A binder for this site on the DUF721 domain-containing protein from Chlamydiota faces a mixed chemical problem. The largely helical surface sets leucine, isoleucine and methionine beside charged and polar groups. Covering the greasy side chains is favorable, but covering the polar ones strips them of water, a cost that new partners must repay.

Target sequence: MGKPYSRTPRYYDGTGVTTHRINDLLPDVLSKIGEVYQQRSDLILTMWPSIIGPKLAAMTQAVSFSEGVLVVKVKNSTLYSLLSQNDKPRILSQLRQKFPHVEIKTISFRIG

Starting design, a 71-residue minibinder: SLIDEIEELKDEVKEVKEENNDEEIEILLYLIEQLLERAKNSKSPSEEEDIRELLEELKEALEEYKERKSS

The predicted pose of the binder on its target:
Amino acid sequence: MGKPYSRTPRYYDGTGVTTHRINDLLPDVLSKIGEVYQQRSDLILTMWPSIIGPKLAAMTQAVSFSEGVLVVKVKNSTLYSLLSQNDKPRILSQLRQKFPHVEIKTISFRIG
Amino acid sequence: SLIDEIEELKDEVKEVKEENNDEEIEILLYLIEQLLERAKNSKSPSEEEDIRELLEELKEALEEYKERKSS
Repeated sequence: MGKPYSRTPRYYDGTGVTTHRINDLLPDVLSKIGEVYQQRSDLILTMWPSIIGPKLAAMTQAVSFSEGVLVVKVKNSTLYSLLSQNDKPRILSQLRQKFPHVEIKTISFRIG
Repeated sequence: SLIDEIEELKDEVKEVKEENNDEEIEILLYLIEQLLERAKNSKSPSEEEDIRELLEELKEALEEYKERKSS
């Protein structure tokens, strides 16, 4: 009656209704799918140097891309000031042209 | 002059862009245009020195771009 192979039951009495069939594999598959999506959403981070060029990439660091927000640290204060001006749509437009299947909502530049 | 140097770089980038038009050269041109506007409004020698420092980095960026795009 009790199936001992639901996810690592301790001696703690947790023998409630569990799915013992194919559904026991779904959490592991979903975790792996999530890792694949993270790797694909991280493509913009690894491609940052090829978009902006190696020289400017050395002065910046694409640090995260989450929920459509690309965060880029900028080491040079003059460059930071230029990138952070109120007219970011040109850079955002270029990124969207390069990654048309990725939803890029905005870029957040930070000094650092 | 600093402004003349930035305008020369801008013109050179525009010529290169006529041959190779991609996201990298578009962003480089945009930054040079913004740097030029900053230089025209600069009121201090320290700001001009900071502008000159970035200008040299952008010149190097163009030269590296040209090397990567030539056969």

Every structure and binding effect described here is computed, not measured. Each mutant carries swaps in the binder and is compared with the incumbent, the best design so far, from which it is made.

## Mutant 1

The swaps are p.Glu23Asp and p.Arg38His in helix 2, and p.Glu64Asp in helix 3. Binder Glu23 rests against target Gln94, Arg38 hydrogen-bonds to target Ser81, and Glu64 grazes target Pro54 and Lys55. The mutant ranks far lower.

Asp23 keeps its neighbor, His38 meets target Leu82, and Asp64 touches target Lys55. The binder shifts, and its Glu57 loses a salt bridge to that lysine. The lost polar links may contribute.

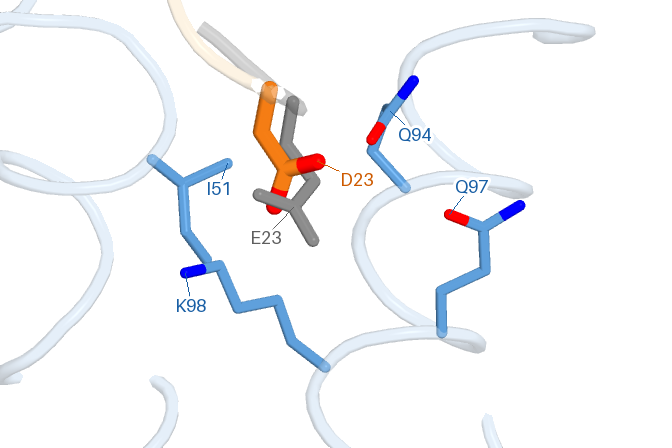
The p.Glu23Asp swap, old side chain gray and new orange, with target Ile51, Gln94, Gln97 and Lys98 in blue. Here and below, any dashes link polar atoms that lie close in one sampled model; some don't hold up in repeat predictions, and the text doesn't count them.

## Mutant 2

Helix 2 receives p.Ile27Tyr, p.Gln34Met and p.Arg38His, where the old residues contact target Gln94, Leu82 and Ser81, respectively. Predicted binding is reduced.

Tyr27 hydrogen-bonds to target Asp87, Met34 lies against target Leu82 and Asn86, and His38 meets target Thr78. The binder moves, however, and its Glu23 and Glu24 lose their contacts. In this combination the gains apparently do not cover the losses.

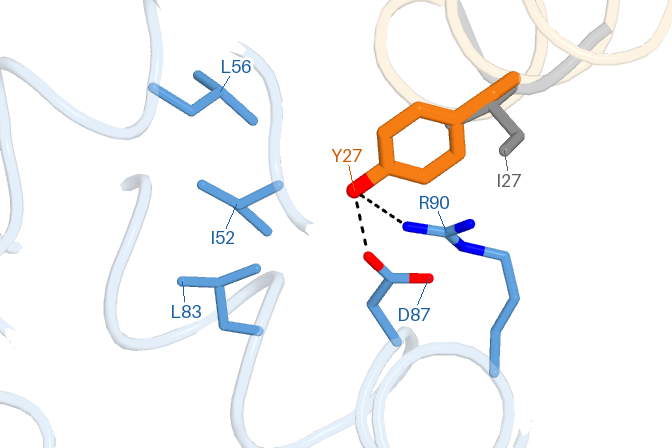
The p.Ile27Tyr swap near target Ile52, Asp87 and Arg90, with the old binder laid onto the new pose.

## Mutant 3

Here p.Arg38His replaces the hydrogen-bond partner of target Ser81, while p.Lys59Arg alters a helix 3 residue with no lasting target contact. The modelled interaction gets much weaker.

His38 settles against target Leu82 in a shifted pose. Histidine has less reach than arginine, and losing the hydrogen bond plausibly matters within this particular interface.

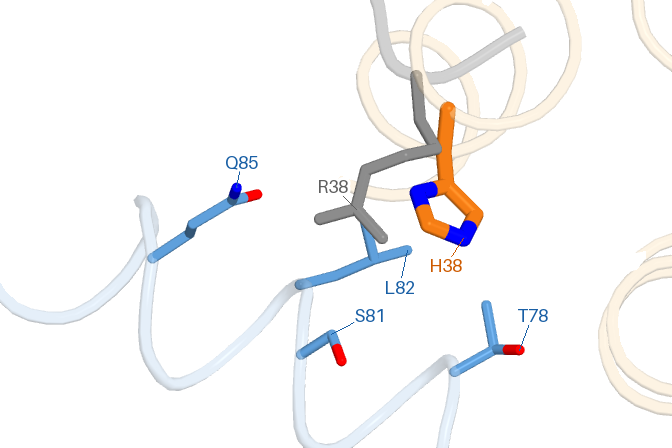
The p.Arg38His swap with target Thr78, Ser81, Leu82 and Gln85.

## Mutant 4

This mutant pairs p.Tyr30Asp with p.Arg38Ile. Binder Tyr30, in helix 2, hydrogen-bonds to the backbone of target Asp87 and leans on target Arg90 and Ile91, while Arg38 bonds to target Ser81. The pair is expected to hurt greatly.

The binder cannot be placed reliably, so no new contacts can be read. Removing an aromatic ring and both hydrogen-bond donors may leave helix 2 poorly anchored.

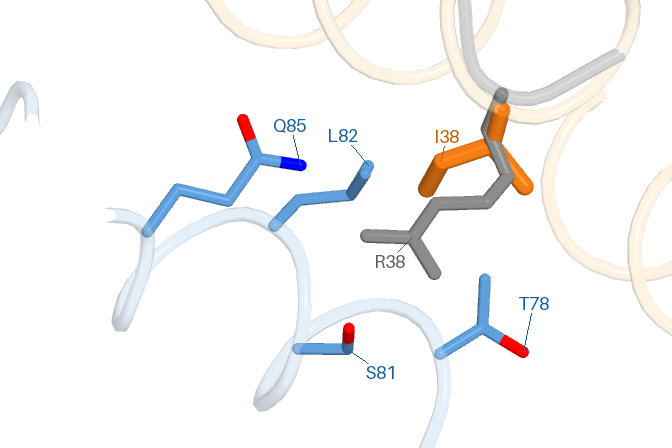
The p.Arg38Ile swap, laid onto the earlier pose, near target Ser81 and Leu82.

## Mutant 5

With p.Tyr30Phe and p.Gln34Phe, phenylalanine replaces both the tyrosine bonded to the backbone of target Asp87 and the glutamine beside target Leu82. The mutant is predicted to bind far worse.

No dependable arrangement emerges. Phenylalanine lacks tyrosine's hydroxyl and is bulkier than glutamine, and either difference could be responsible.

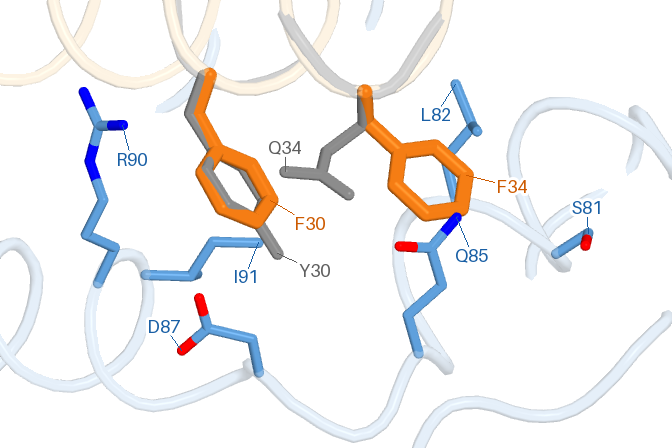
The p.Tyr30Phe and p.Gln34Phe swaps, laid onto the earlier pose, near target Leu82, Asp87 and Arg90.

## Mutant 6

The swaps are p.Glu24Met, p.Leu35Thr and p.Glu60Val. In helix 2, Glu24 touches target Ile52 and Gly53, and Leu35 touches target Leu82. In helix 3, Glu60 forms a salt bridge with target Lys55. Predicted binding is sharply reduced.

The binder's position becomes uncertain, perhaps because a charge pair and a hydrophobic contact are disturbed together.

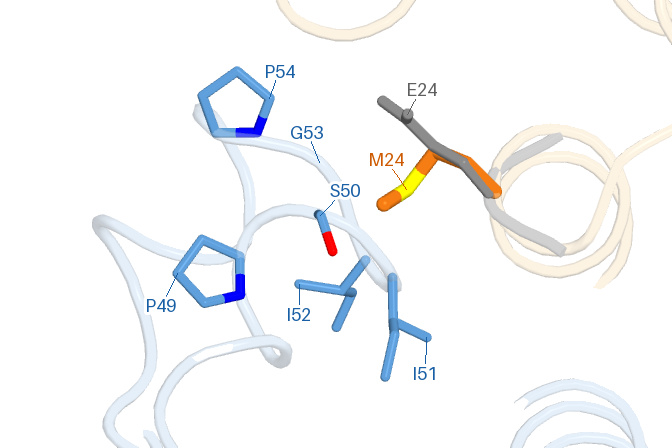
The p.Glu24Met swap, overlaid on the earlier pose, near target Ile52 and Gly53.

## Mutant 7

Next, p.Glu23Asp shortens the acid beside target Gln94, and p.Leu35Phe enlarges the side chain against target Leu82. This mutant ranks far below the incumbent.

Its docking is unresolved. A rigid ring may fit poorly where leucine sat, but there are no reliable contacts to confirm this.

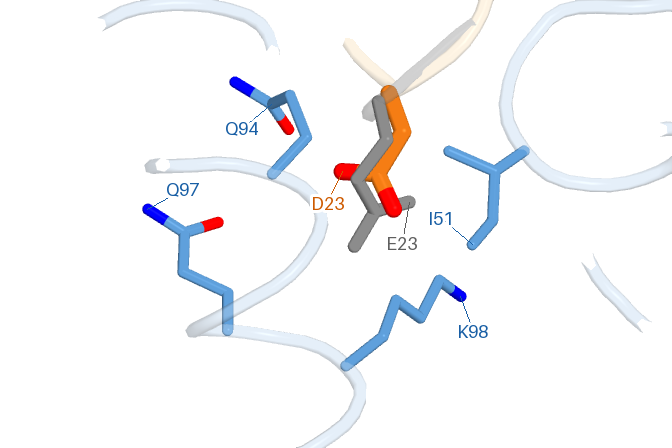
The p.Glu23Asp swap with target Gln94, Gln97 and Lys98.

## Mutant 8

Swaps p.Arg38Tyr and p.Ala61Leu change the partner of target Ser81 and a small helix 3 residue lying against target Lys55. The modelled interaction becomes far weaker.

No clear binding geometry results. Alanine often permits a close approach, so crowding by leucine is one possibility and the missing arginine another.

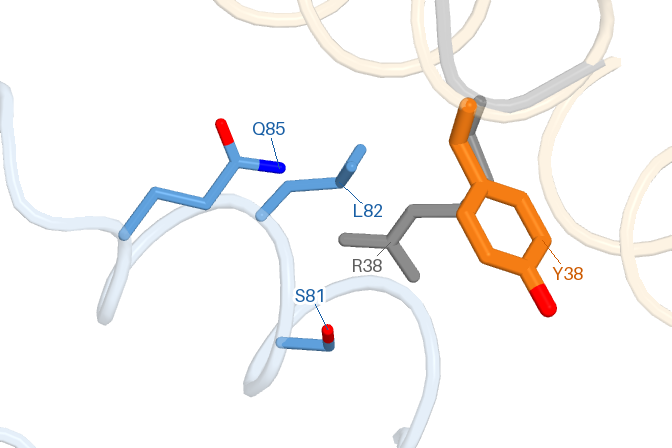
The p.Arg38Tyr swap, overlaid on the earlier pose, near target Ser81, Leu82 and Gln85.

## Mutant 9

Adjacent acids change in p.Glu23Arg and p.Glu24Thr. The first touches target Gln94, the second target Ile52 and Gly53. The mutant is predicted to bind much worse.

Thr24 gains a hydrogen bond to the backbone of target Ile51, but Arg23 brings its positive charge close to target Lys98. Repulsion may outweigh the added contacts.

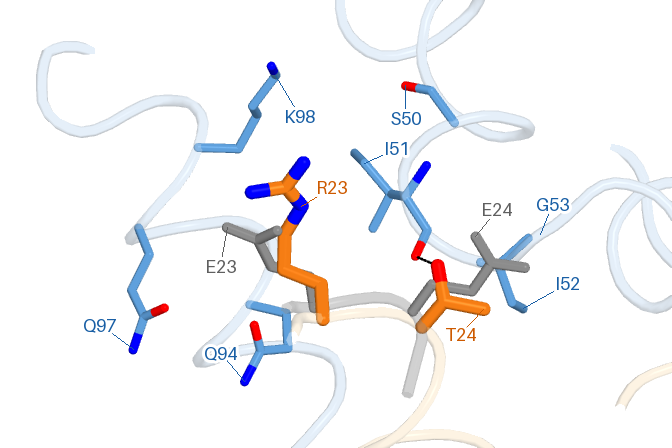
The p.Glu23Arg and p.Glu24Thr swaps with target Ile51, Ile52, Gln94 and Lys98.

## Mutant 10

Now p.Glu23Asp accompanies p.Leu35Val, at positions facing target Gln94 and Leu82, respectively. The mutant ranks lower.

Asp23 gains a salt bridge to target Lys98, yet Val35 scarcely reaches target Leu82, and binder Gln34 loses contact with it too. Poorer hydrophobic packing probably costs more than the charge pair returns.

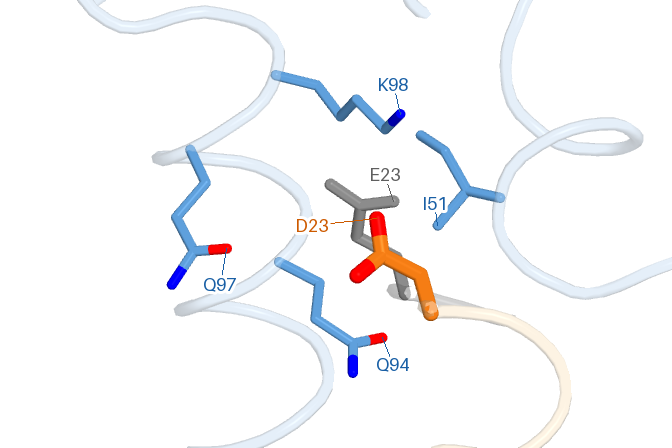
The p.Glu23Asp swap beside target Ile51, Gln94 and Lys98.

## Mutant 11

The swaps are p.Glu24Asn, beside target Ile52 and Gly53, and p.Tyr30Arg, where tyrosine engages target Asp87, Arg90 and Ile91. Predicted binding is greatly reduced.

Asn24 hydrogen-bonds to the target backbone at Ser50 and Ile51. Arg30 forms a salt bridge with target Asp87 but also sits against target Arg90. With opposite charges so close on the target, attracting one may mean repelling the other.

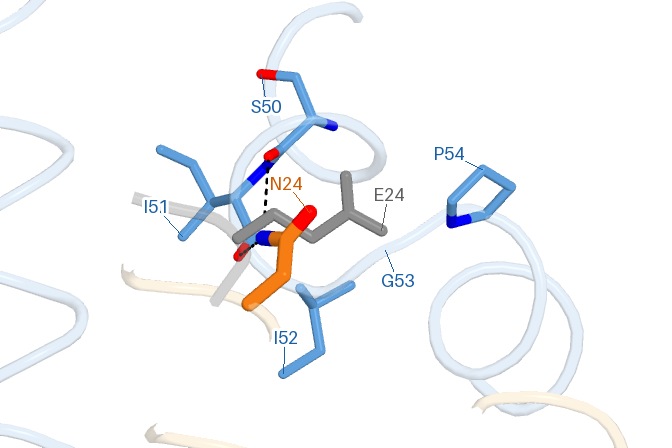
The p.Glu24Asn swap with target Ser50, Ile51 and Ile52.

## Mutant 12

Here p.Glu24Lys reverses the charge next to target Ile52 and Gly53, and p.Glu64Val removes an acid that only brushes target Pro54 and Lys55. Together they are expected to hurt badly, leaving the starting design as incumbent.

The complex has no trustworthy geometry. A less negative binder may be a poorer match for this lysine-bearing surface.

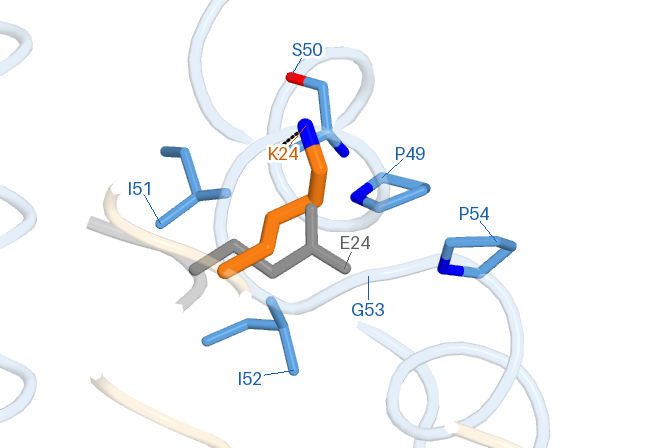
The p.Glu24Lys swap with target Ile52, Gly53 and Pro54.

## Mutant 13

Helix 2 takes p.Ile27Tyr and p.Leu31Trp. Binder Ile27 touches target Gln94, and Leu31 touches target Leu79 and Leu83. The mutant ranks higher and becomes the incumbent, carrying both swaps forward.

Trp31 spreads across target Leu56, Leu79, Leu82, Leu83 and Asp87. Tyr27 meets target Ile52 and hydrogen-bonds to target Asp87 and Arg90. Binder Gln34 and Asp50 gain hydrogen bonds to target Asn86 and Asn76, respectively, while binder Glu23 and Glu24 disengage. The broad indole likely covers the leucine patch more fully, while tyrosine satisfies its charged border. Tyr27 also appeared in mutant 2, so its value may depend on its neighbors.

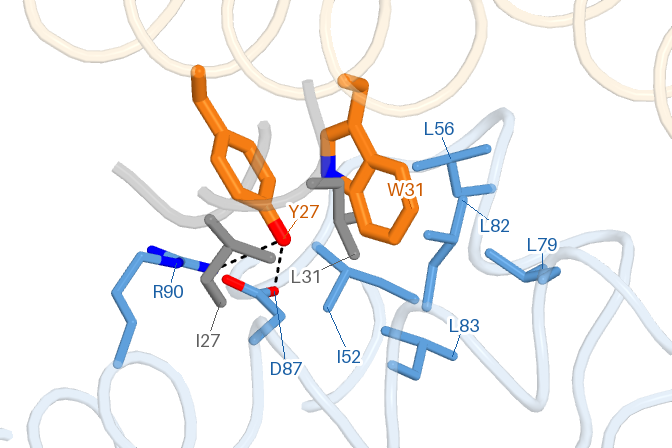
The p.Leu31Trp and p.Ile27Tyr swaps with target Ile52, Leu56, Leu79, Leu82, Leu83, Asp87 and Arg90.

## Mutant 14

The swaps are p.Arg38His and, in helix 3, p.Glu57Val and p.Lys66Arg. In the incumbent, Arg38 hydrogen-bonds to target Ser81, Glu57 lies against target Met59, and Lys66 has no persistent contact. Predicted binding is improved, and all three swaps are kept.

His38 rests on target Thr78 and Leu82, Val57 meets target Lys55 and Met59, and Arg66 stays free. Binder Glu47 gains a hydrogen bond to target Thr78. Valine plausibly suits methionine and the hydrocarbon stem of lysine. His38 featured in three lower-ranking mutants, so it may either suit the altered interface or simply be carried along.

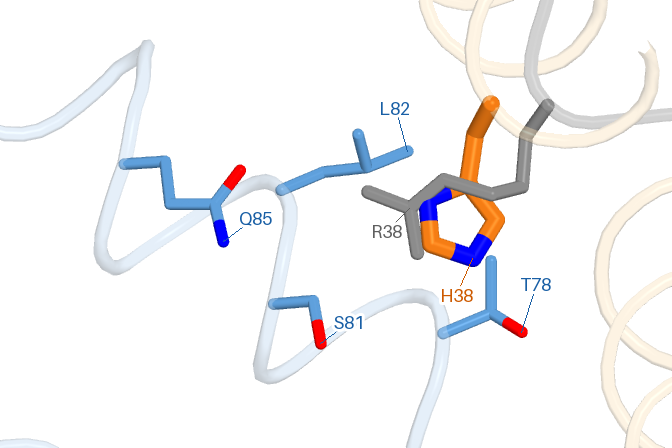
The p.Arg38His swap beside target Thr78, Ser81 and Leu82.

## Mutant 15

This mutant combines p.Glu18Arg, p.Gln34Met and p.Glu64Asp. Binder Glu18, in helix 1, makes no stable target contact. Gln34 touches target Leu82 and hydrogen-bonds to target Asn86, and Glu64 now forms a salt bridge with target Lys55. The modelled interaction gets stronger, making this the incumbent.

Met34 keeps both neighbors without the hydrogen bond, Asp64 retains the salt bridge, and Arg18 remains unengaged. Methionine may extend the hydrophobic surface one turn from binder Trp31. Both Met34 and Asp64 appeared earlier in lower-ranking mutants, however, and no swap here is isolated.

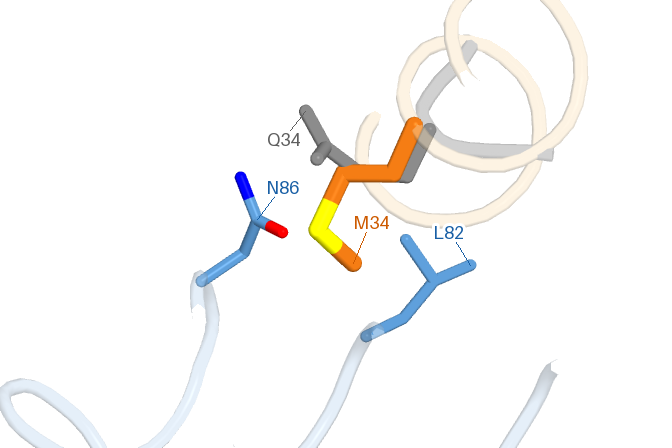
The p.Gln34Met swap with target Leu82 and Asn86.

## Mutant 16

Helix 3 receives p.Asp50Arg, p.Val57Gln and p.Asp64Tyr. Binder Asp50 hydrogen-bonds to target Asn76 and Ser77, Val57 touches target Lys55 and Met59, and Asp64 pairs with that lysine. The mutant is predicted to bind far worse.

It finds no convincing placement. Disturbing a hydrogen-bond network, a nonpolar contact and a salt bridge at once probably loosens the helix's hold.

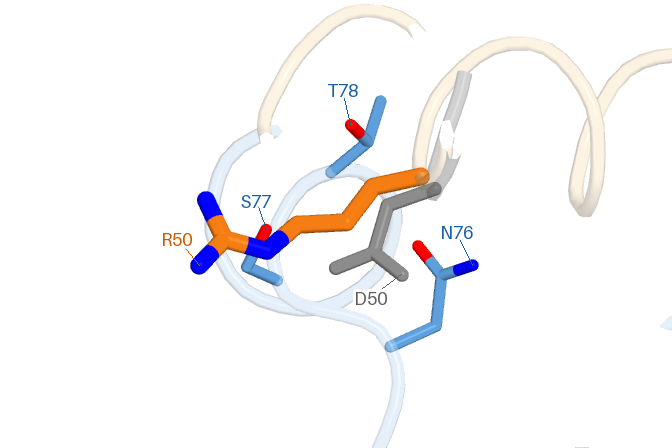
The p.Asp50Arg swap, laid onto the earlier pose, near target Asn76, Ser77 and Thr78.

## Mutant 17

The swaps are p.Tyr30Pro, p.Asp50Thr and p.Leu54Ile. Binder Tyr30 now hydrogen-bonds to the backbone of target Asn86, Asp50 engages target Asn76 and Ser77, and Leu54, in helix 3, nestles among target Met59, Thr78 and Leu79. The mutant ranks much lower.

Its orientation on the target is uncertain. Proline is a natural suspect because it lacks the backbone NH that a helix needs, though the two beta-branched replacements could also disturb the fit.

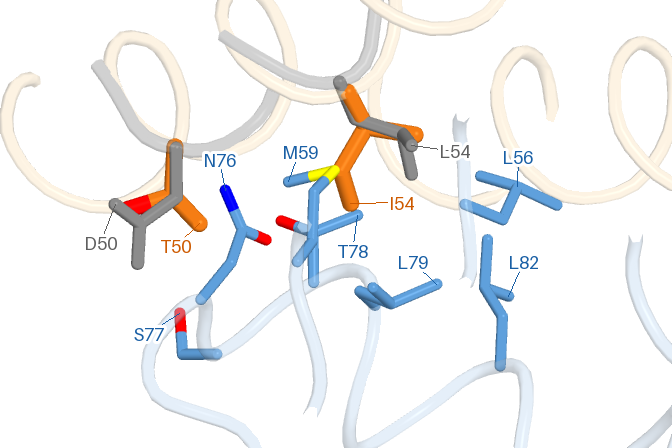
The p.Leu54Ile and p.Asp50Thr swaps, overlaid on the earlier pose, near target Met59, Asn76, Ser77 and Leu79.

## Mutant 18

Here p.Met34Val joins p.Ile51Val and p.Glu53Lys. Binder Met34 covers target Leu82 and Asn86. In helix 3, binder Ile51 touches target Thr78, and Glu53 touches target Met59 and hydrogen-bonds to target Asn76. Predicted binding is severely reduced.

No reliable complex is obtained. The shorter valines may leave gaps, and lysine cannot accept a hydrogen bond as glutamate can.

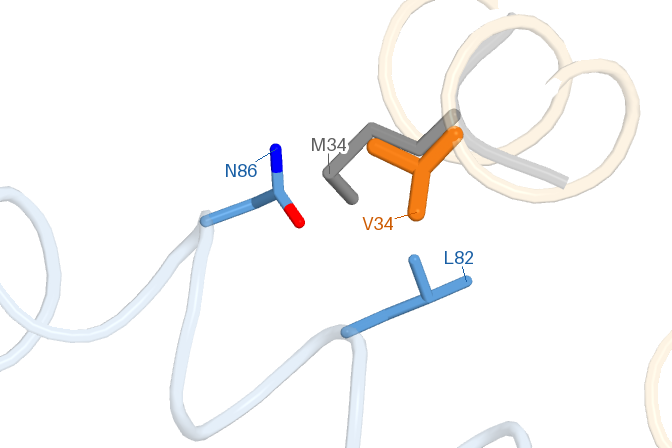
The p.Met34Val swap, laid onto the earlier pose, near target Leu82 and Asn86.

## What the target wants

Mutant 15 is the best design overall, ranking far above the start with a confidently predicted interface. It carries p.Glu18Arg, p.Ile27Tyr, p.Leu31Trp, p.Gln34Met, p.Arg38His, p.Glu57Val, p.Glu64Asp and p.Lys66Arg.

Its sequence: SLIDEIEELKDEVKEVKRENNDEEIEYLLYWIEMLLEHAKNSKSPSEEEDIRELLEVLKEALEDYRERKSS

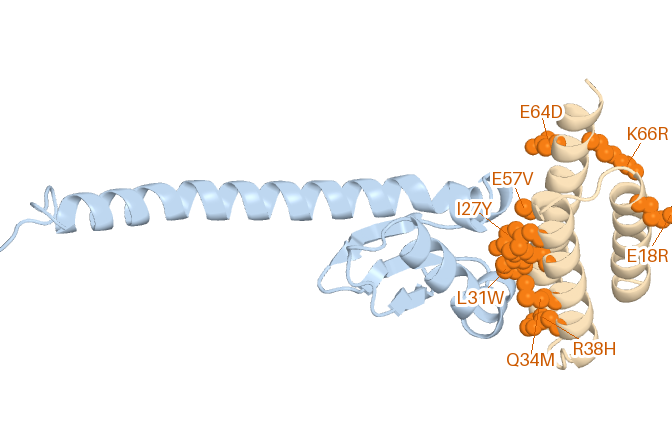
The final complex, target pale blue and binder pale orange, with side chains that differ from the start as orange spheres.

The predictions favor a hydrophobic center with a matched polar rim. On binder helix 2, that means a large aromatic, Trp31, over the target's leucines, with Met34 and His38 alongside on target Leu82. Binder Tyr27 and Tyr30 supply uncharged, hydrogen-bonding rings for target Asn86, Asp87 and Arg90.

On binder helix 3, they favor nonpolar Ile51, Leu54 and Val57 and a small Ala61 along the surface formed by target Lys55, Met59, Thr78 and Leu79. Acids complete the rim: binder Asp50 and Glu53 around target Asn76, and binder Glu60 and Asp64 at target Lys55.

Because every mutant carries several swaps, the cautions are inferences. The predictions disfavor combinations that put positive charge beside target Arg90 or Lys98, replace binder Tyr30 or Leu35, shorten the central nonpolar side chains, or remove the acids of the rim.